The starting design is a 76-residue minibinder that rests two of its helices against segregation and condensation protein B from Lactobacillaceae. Its structures and binding outcomes, like those of every mutant here, are computed estimates and have not been measured.

Target sequence: MNSNLARIEALIYVTGETGISIDQIQKQLNLSLEEVTTLLKQLTFKYQSDDESGLQVINFDQRYQITTKPELNPDLKRLYSDDNHRILTQASLEGLTIIAYNQPITRVEVDDIRGVNSSAIIQKLFKQGLITTAGKSNVAGNPRLYKTTDLFLNLFGLNSLDDLPPMDLDNDLKGE

Starting binder: SRKERRIKLLFLMLRLLSKALKGNGFTSQAERIFREQIVELIRSIVKEAPPKVRGDEEFARELAEIIREIREAMNQ

Computed backbone of the complex, before any changes:
Amino acid sequence: MNSNLARIEALIYVTGETGISIDQIQKQLNLSLEEVTTLLKQLTFKYQSDDESGLQVINFDQRYQITTKPELNPDLKRLYSDDNHRILTQASLEGLTIIAYNQPITRVEVDDIRGVNSSAIIQKLFKQGLITTAGKSNVAGNPRLYKTTDLFLNLFGLNSLDDLPPMDLDNDLKGE
Amino acid sequence: SRKERRIKLLFLMLRLLSKALKGNGFTSQAERIFREQIVELIRSIVKEAPPKVRGDEEFARELAEIIREIREAMNQ
């Protein structure tokens, strides 16, 4: 009989890119919130600490997914170079640019600048390892904040965020 | 305005990609991807600029300057 850790792993795996919430795991496996939360932390650490695994567990928008580790993106890029799997679409580049110049920033703030929902492109950037969380905002609801990563710097040939091209002197992207 | 902010965002994206092209450490495949995005961004800037902005001398000058910078980066 497989452990509860293995049962959770299987559920995360079969749900694919949709991901699975803690509530769904609780219902499917008849486990308590505390049990599922503890096991998700264990599973995440197991993948994170195993440099012989190419996979990781991520948590985006309260849904857990198994995906490839971001440091393997160069190895995988030939598989994802067609239009449907481009490293950067124009939409994701928009989101990435906004985050790079306004970090730490929430998804709602990115939406405000873009004028459209950014959930899918932020998820894509997160899965690609180009952005990560930067804690929570102090505003109502405590939404997550996002920032760029070292992988972002490497992709764009930057030594630090100070190397970003300067904004126009009189502008920012938030419309203040 | 929202439209002015949108155009400024597109120019900023184009400058970021230009910086990436001038940098080093790219694989030839990553460089090709960046070149494709540059072409699409220039097209988007021209298409999305409002008619009165497209006739503006400052808009035309800024676009020409950025295109020149990109051509110089690509000739490296």

On binder helix 1, L9, L12, M13, L16, L17 and A20 cover a largely hydrophobic target surface that includes L93, T97, I98, Y101 and F156, while R6 forms a salt bridge with target E94. On binder helix 2, F34 lies against target L155, E36 and E40 pair with target R86, and L41 and S44 meet target Q90. This design is the first reference, meaning the best so far, on which each mutant is built and against which it is judged.

All told, the L12R/E36Q/E40Y mutant is predicted to bind the target far more weakly. It has no reliable pose, so only the old contacts offer clues. Binder L12 sits against target T97, Y101 and M167, an awkward place for a charge, and the other swaps remove the acids that pair with target R86. Either change could contribute.

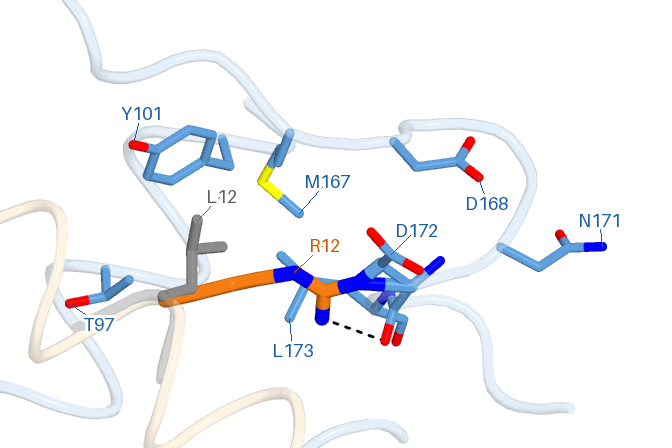
L12R near target T97, Y101 and M167, with the old side chain gray, the new one orange and target residues blue. Throughout, dashed lines are the polar contacts of just the one model drawn; the description keeps to bonds found in a majority of the models.

What is modeled next is F26G, and it appears to enhance binding. Binder F26, in the loop between helices 1 and 2, only grazes target L155, and glycine makes no lasting contact. The pose shifts, however: binder R15 and N24 gain hydrogen bonds to the backbone of target P166 and L155, and L16 reaches target T97. Binder L12 loses T97, T27 leaves target K77, and E36 loses its bridge to R86. A less bulky, more flexible loop may let the helices settle better. F26G is carried into the reference.

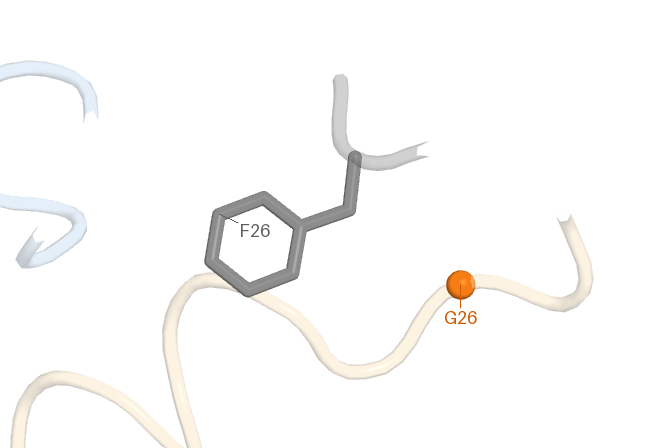
F26G, with the old binder laid onto the new pose and no target residue near enough to draw.

The R15F/L16N/A30W mutant may well bind much less tightly than the reference, and the prediction cannot place it with confidence. Phenylalanine cannot supply the side-chain hydrogen bond from binder R15 to the target P166 backbone. Asparagine puts a polar group where L16 covers target T97 and F156, and tryptophan adds bulk where A30 skims target P74 and K77. Their separate costs are unknown.

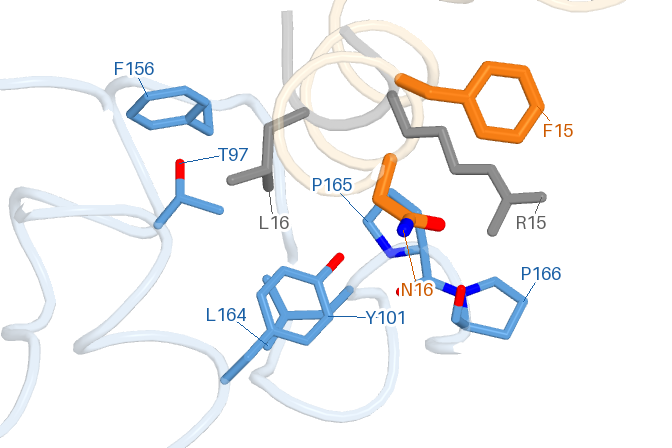
L16N and R15F laid onto the earlier design's pose, near target T97, Y101, F156, L164, P165 and P166.

R5Y is expected to leave affinity about intact. Near the start of binder helix 1, a hydrogen bond to the target D112 backbone gives way to packing against I113, while binder E48 loses a hydrogen bond to target Q90. The trade seems even, and the reference keeps R5.

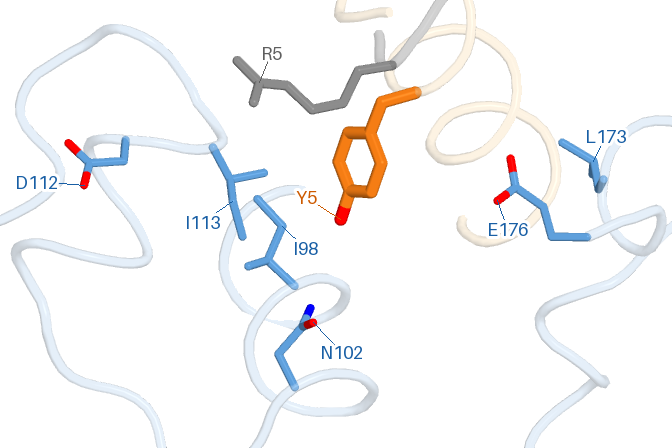
R5Y, with nearby target residues including I98, D112, I113 and L173.

The K8R/L41F/S44T mutant binds far more weakly in the prediction. Binder R8 gains contact with target N171 and D172. On helix 2, F41 keeps target T89 and Q90 but exchanges L88 for L93, and binder F34 picks up F156. T44 fails to keep the serine's hydrogen bond to Q90, and binder E48 loses its own. Disturbance around Q90 is a plausible cause, though no swap is isolated.

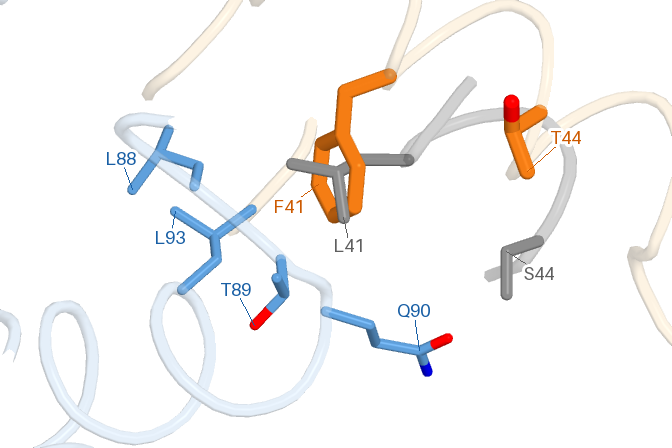
L41F and S44T beside target L88, T89, Q90 and L93.

Modeling L10M/F34L/E48Q suggests impaired binding. Binder M10 only brushes target Q90, Q48 drops the hydrogen bond to it, and L34 no longer holds target L155. In the shifted pose, binder Q37 bonds to the target L88 backbone, but R15 loses P166 and L41 loses L88 and T89. Leucine may be too short to stand in for the ring at 34, although the other swaps could share the blame.

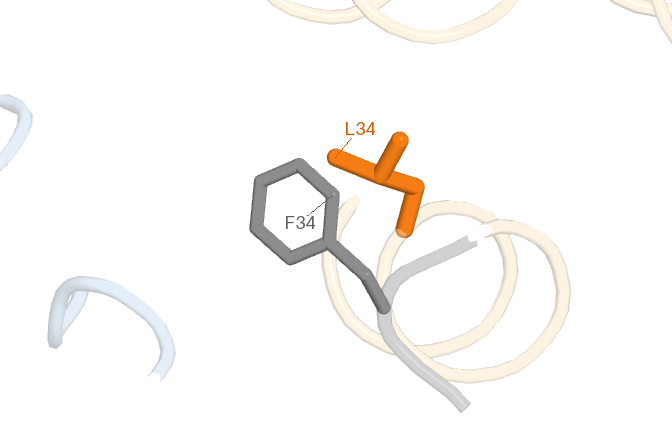
F34L, with the old binder laid onto the new pose and no target residue within drawing range.

K8L/M13R/I45N may well bind far less tightly than the reference, and no dependable pose emerges. Binder K8 has little contact to lose, but M13 lies across target L93, E94 and T97, and I45 rests on Q90. Replacing those two hydrophobic side chains with charged or polar ones probably carries a cost in stripping away water, even with acidic E94 nearby.

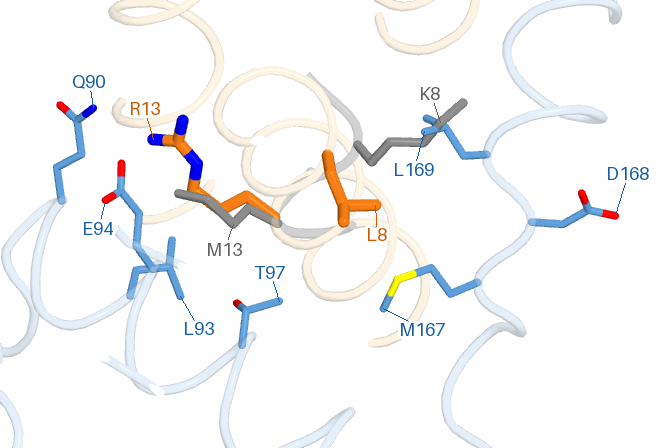
M13R and K8L, with target residues including L93, E94, T97 and D168.

A20S is expected to lower affinity sharply. At the end of binder helix 1, serine keeps alanine's contact with target F156 and adds hydrogen bonds to the backbone of L155 and G157. Yet the pose moves: binder L9 loses target E94 and I98, and L12 trades Y101 for P165, while L10 picks up L93 and E94. The hydroxyl seems to gain its bonds at the expense of better packing along the helix.

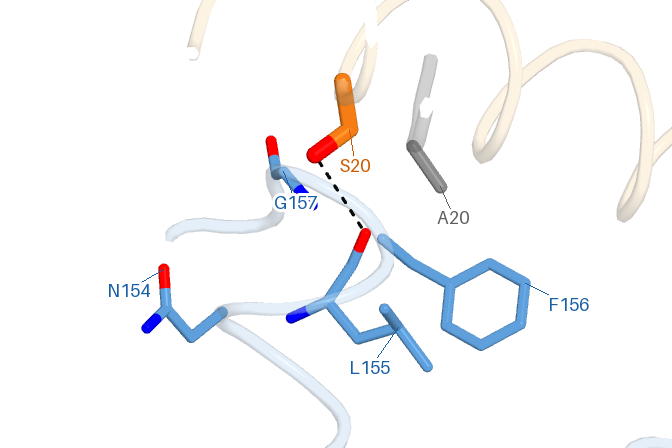
A20S near target N154, L155, F156 and G157, with the old binder laid onto the new pose.

Overall, the N24L/Q29V/F34Y mutant is predicted to bind more strongly. Binder L24 gives up the asparagine's hydrogen bond to the target L155 backbone, but Y34 now bonds to that backbone while packing against L155 and R86. V29 settles on target Y80, whereas glutamine only skimmed R78. As the pose shifts, binder T27 reaches I58, F60 and Q65 on the target's strands, and R15 loses its bond to P166. The wider footprint may explain the gain, which belongs to the set. All three swaps join F26G in the reference.

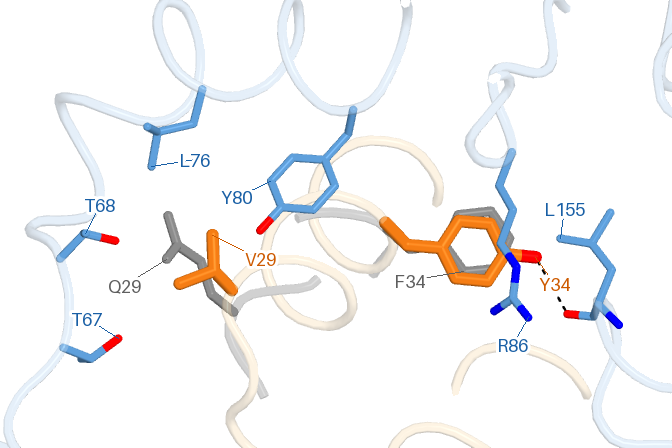
F34Y and Q29V near target Y80, R86 and L155, with the old binder laid onto the new pose.

In the model, R32D appears to impair binding. From binder helix 2, R32 hydrogen-bonds to target T67 and T68, including the T68 backbone. The much shorter aspartate bonds to N73 instead. The pose shifts, giving binder V29 contacts with N73 and K77 and I33 one with I87, but T27 loses I58, F60 and Q65. Arginine's reach and hydrogen-bond donors probably hold this end of the binder against the strands.

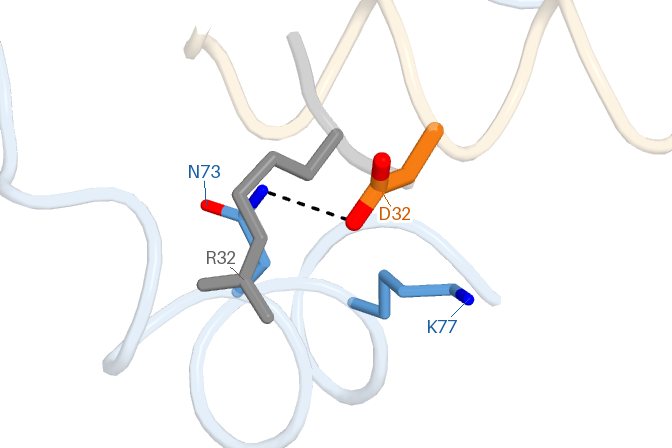
R32D near target N73 and K77, with the old binder laid onto the new pose.

L16I/L17I/Y34R may well bind much less tightly than the reference. The isoleucines preserve their helix 1 contacts, and I16 even adds target Y101. Binder R34, however, loses the tyrosine's backbone hydrogen bond and its packing on target R86, and hardly reaches L155. That is the most visible loss, though β-branched isoleucines could also strain the helix.

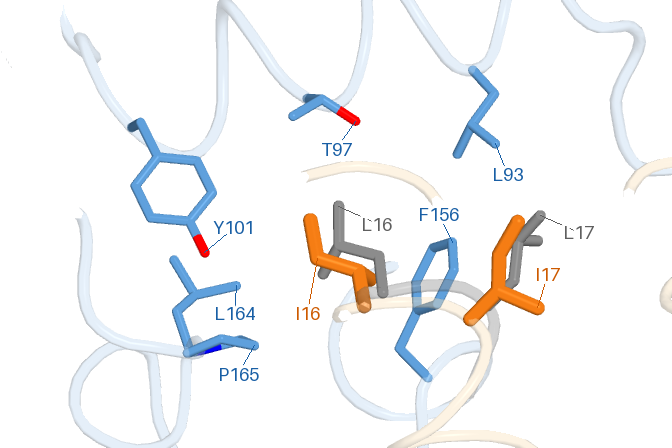
L16I and L17I against target L93, T97, Y101, F156, L164 and P165.

K8R is expected to leave affinity essentially unchanged. Binder K8 forms a salt bridge with target D168, while arginine lies against N171 instead. This position seems to accept either basic residue, which hints that the earlier K8R/L41F/S44T mutant suffered from its other swaps, although the reference was different then. K8 stays.

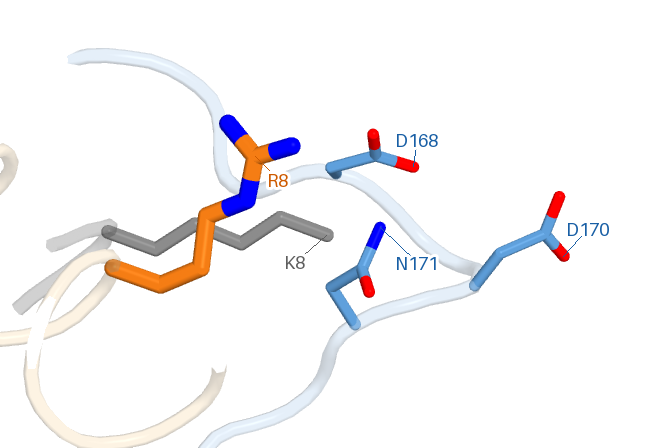
K8R beside target D168, D170 and N171.

Taken together, R5Q/S28P/R32D gives far weaker predicted binding. Binder Q5 loses only glancing contacts. In a shifted pose, P28 in the loop meets target T67, P70 and N73, and D32 forms a salt bridge with K77. But the arginine's bonds to T67 and T68 are gone, and binder T27 again leaves I58, F60 and Q65. The loss exceeds that of R32D alone, so the other swaps probably add to it, perhaps through proline stiffening the loop.

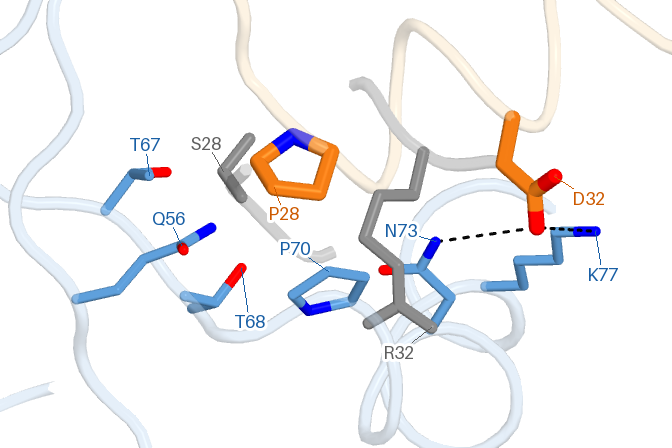
R32D and S28P near target T67, T68, P70, N73 and K77, with the old binder laid onto the new pose.

With M13S/A20Q/Q37W, modeled binding appears to weaken. Binder S13 keeps target L93 and hydrogen-bonds to T97, but gives up the methionine's packing on E94 and T97. Q20 touches target L155 and F156 and bonds to the R86 backbone, while W37 spreads over K77, Y80 and I87. Meanwhile binder Y34 leaves L155 for Y80, which V29 loses. The larger side chains may be displacing useful contacts as they make their own.

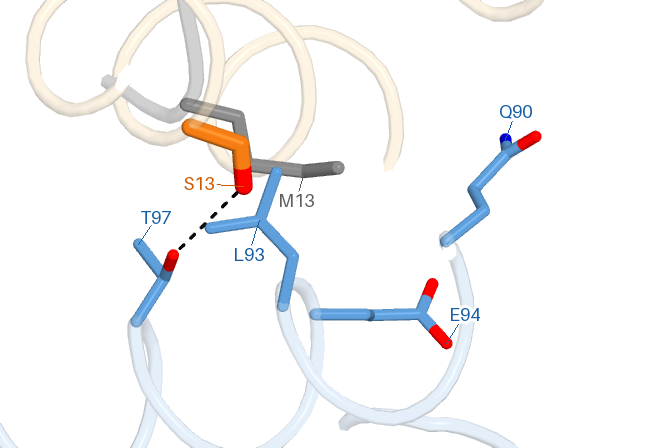
M13S beside target Q90, L93, E94 and T97.

L12A/M13E/R32E may well bind far less tightly than the reference. Binder A12 keeps target Y101 and M167 but falls short of L173, and E13 puts a negative charge close to target E94. E32 engages N73 and K77 in place of T67 and T68, and binder T27 slips off I58 and F60 as the pose moves. Thinner packing, repulsion and the missing arginine could all contribute.

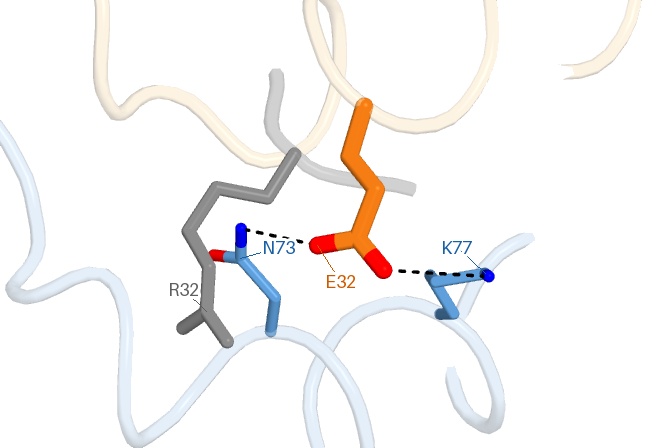
R32E near target N73 and K77, with the old binder laid onto the new pose.

L16I/E36H/E40D is expected to lower affinity. Binder I16 again keeps its contacts and adds target Y101, and K19 picks up D163. On helix 2, H36 loses the glutamate's hydrogen bond and packing with target N73, and the shorter D40 pairs with R86 instead of K77. Those polar changes may be responsible, but L16I is never tested alone and cannot be cleared.

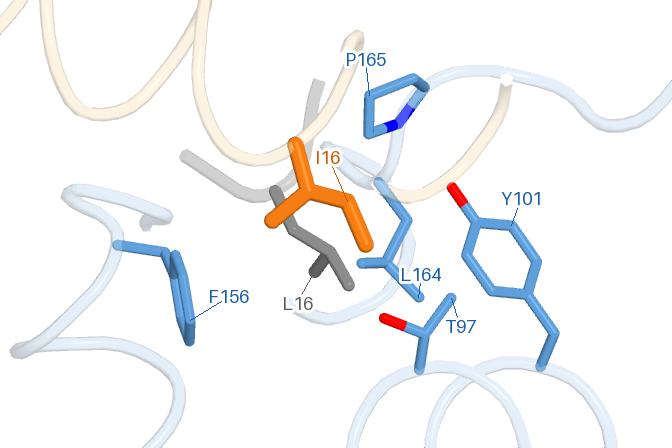
L16I against target T97, Y101, F156, L164 and P165.

The best design overall carries N24L/F26G/Q29V/F34Y. It has a confidently modeled interface and is predicted to bind far better than the start.

Final binder: SRKERRIKLLFLMLRLLSKALKGLGGTSVAERIYREQIVELIRSIVKEAPPKVRGDEEFARELAEIIREIREAMNQ

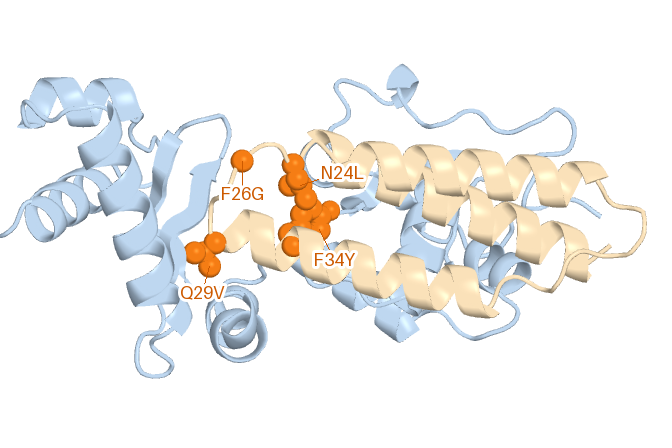
The final complex, with the target pale blue, the binder pale orange and the side chains that differ from the start as orange spheres.

For this target, the predictions favor a hydrophobic face on binder helix 1, with L9, L12, M13, L16 and L17 covering target L93, T97, I98, Y101 and F156. Alanine suits position 20, where even an added hydroxyl is costly. At the edge, binder R6 and K8 meet target E94 and D168, while positions 5 and 8 tolerate the single swaps tried. In the loop, glycine is favored over phenylalanine at 26, and T27 lies against the target's strands.

On helix 2, the clearest preference is for a long hydrogen-bond donor, R32, reaching target T67 and T68. Evidence from combined swaps also favors hydrophobic V29 on target Y80, an aromatic ring with a hydroxyl at 34 for L155, glutamates at 36 and 40 for N73 and K77, and L41, S44, I45 and E48 around Q90. The predictions argue against acids at 32, charged or polar residues in the hydrophobic face, and new contacts that come at the price of established packing.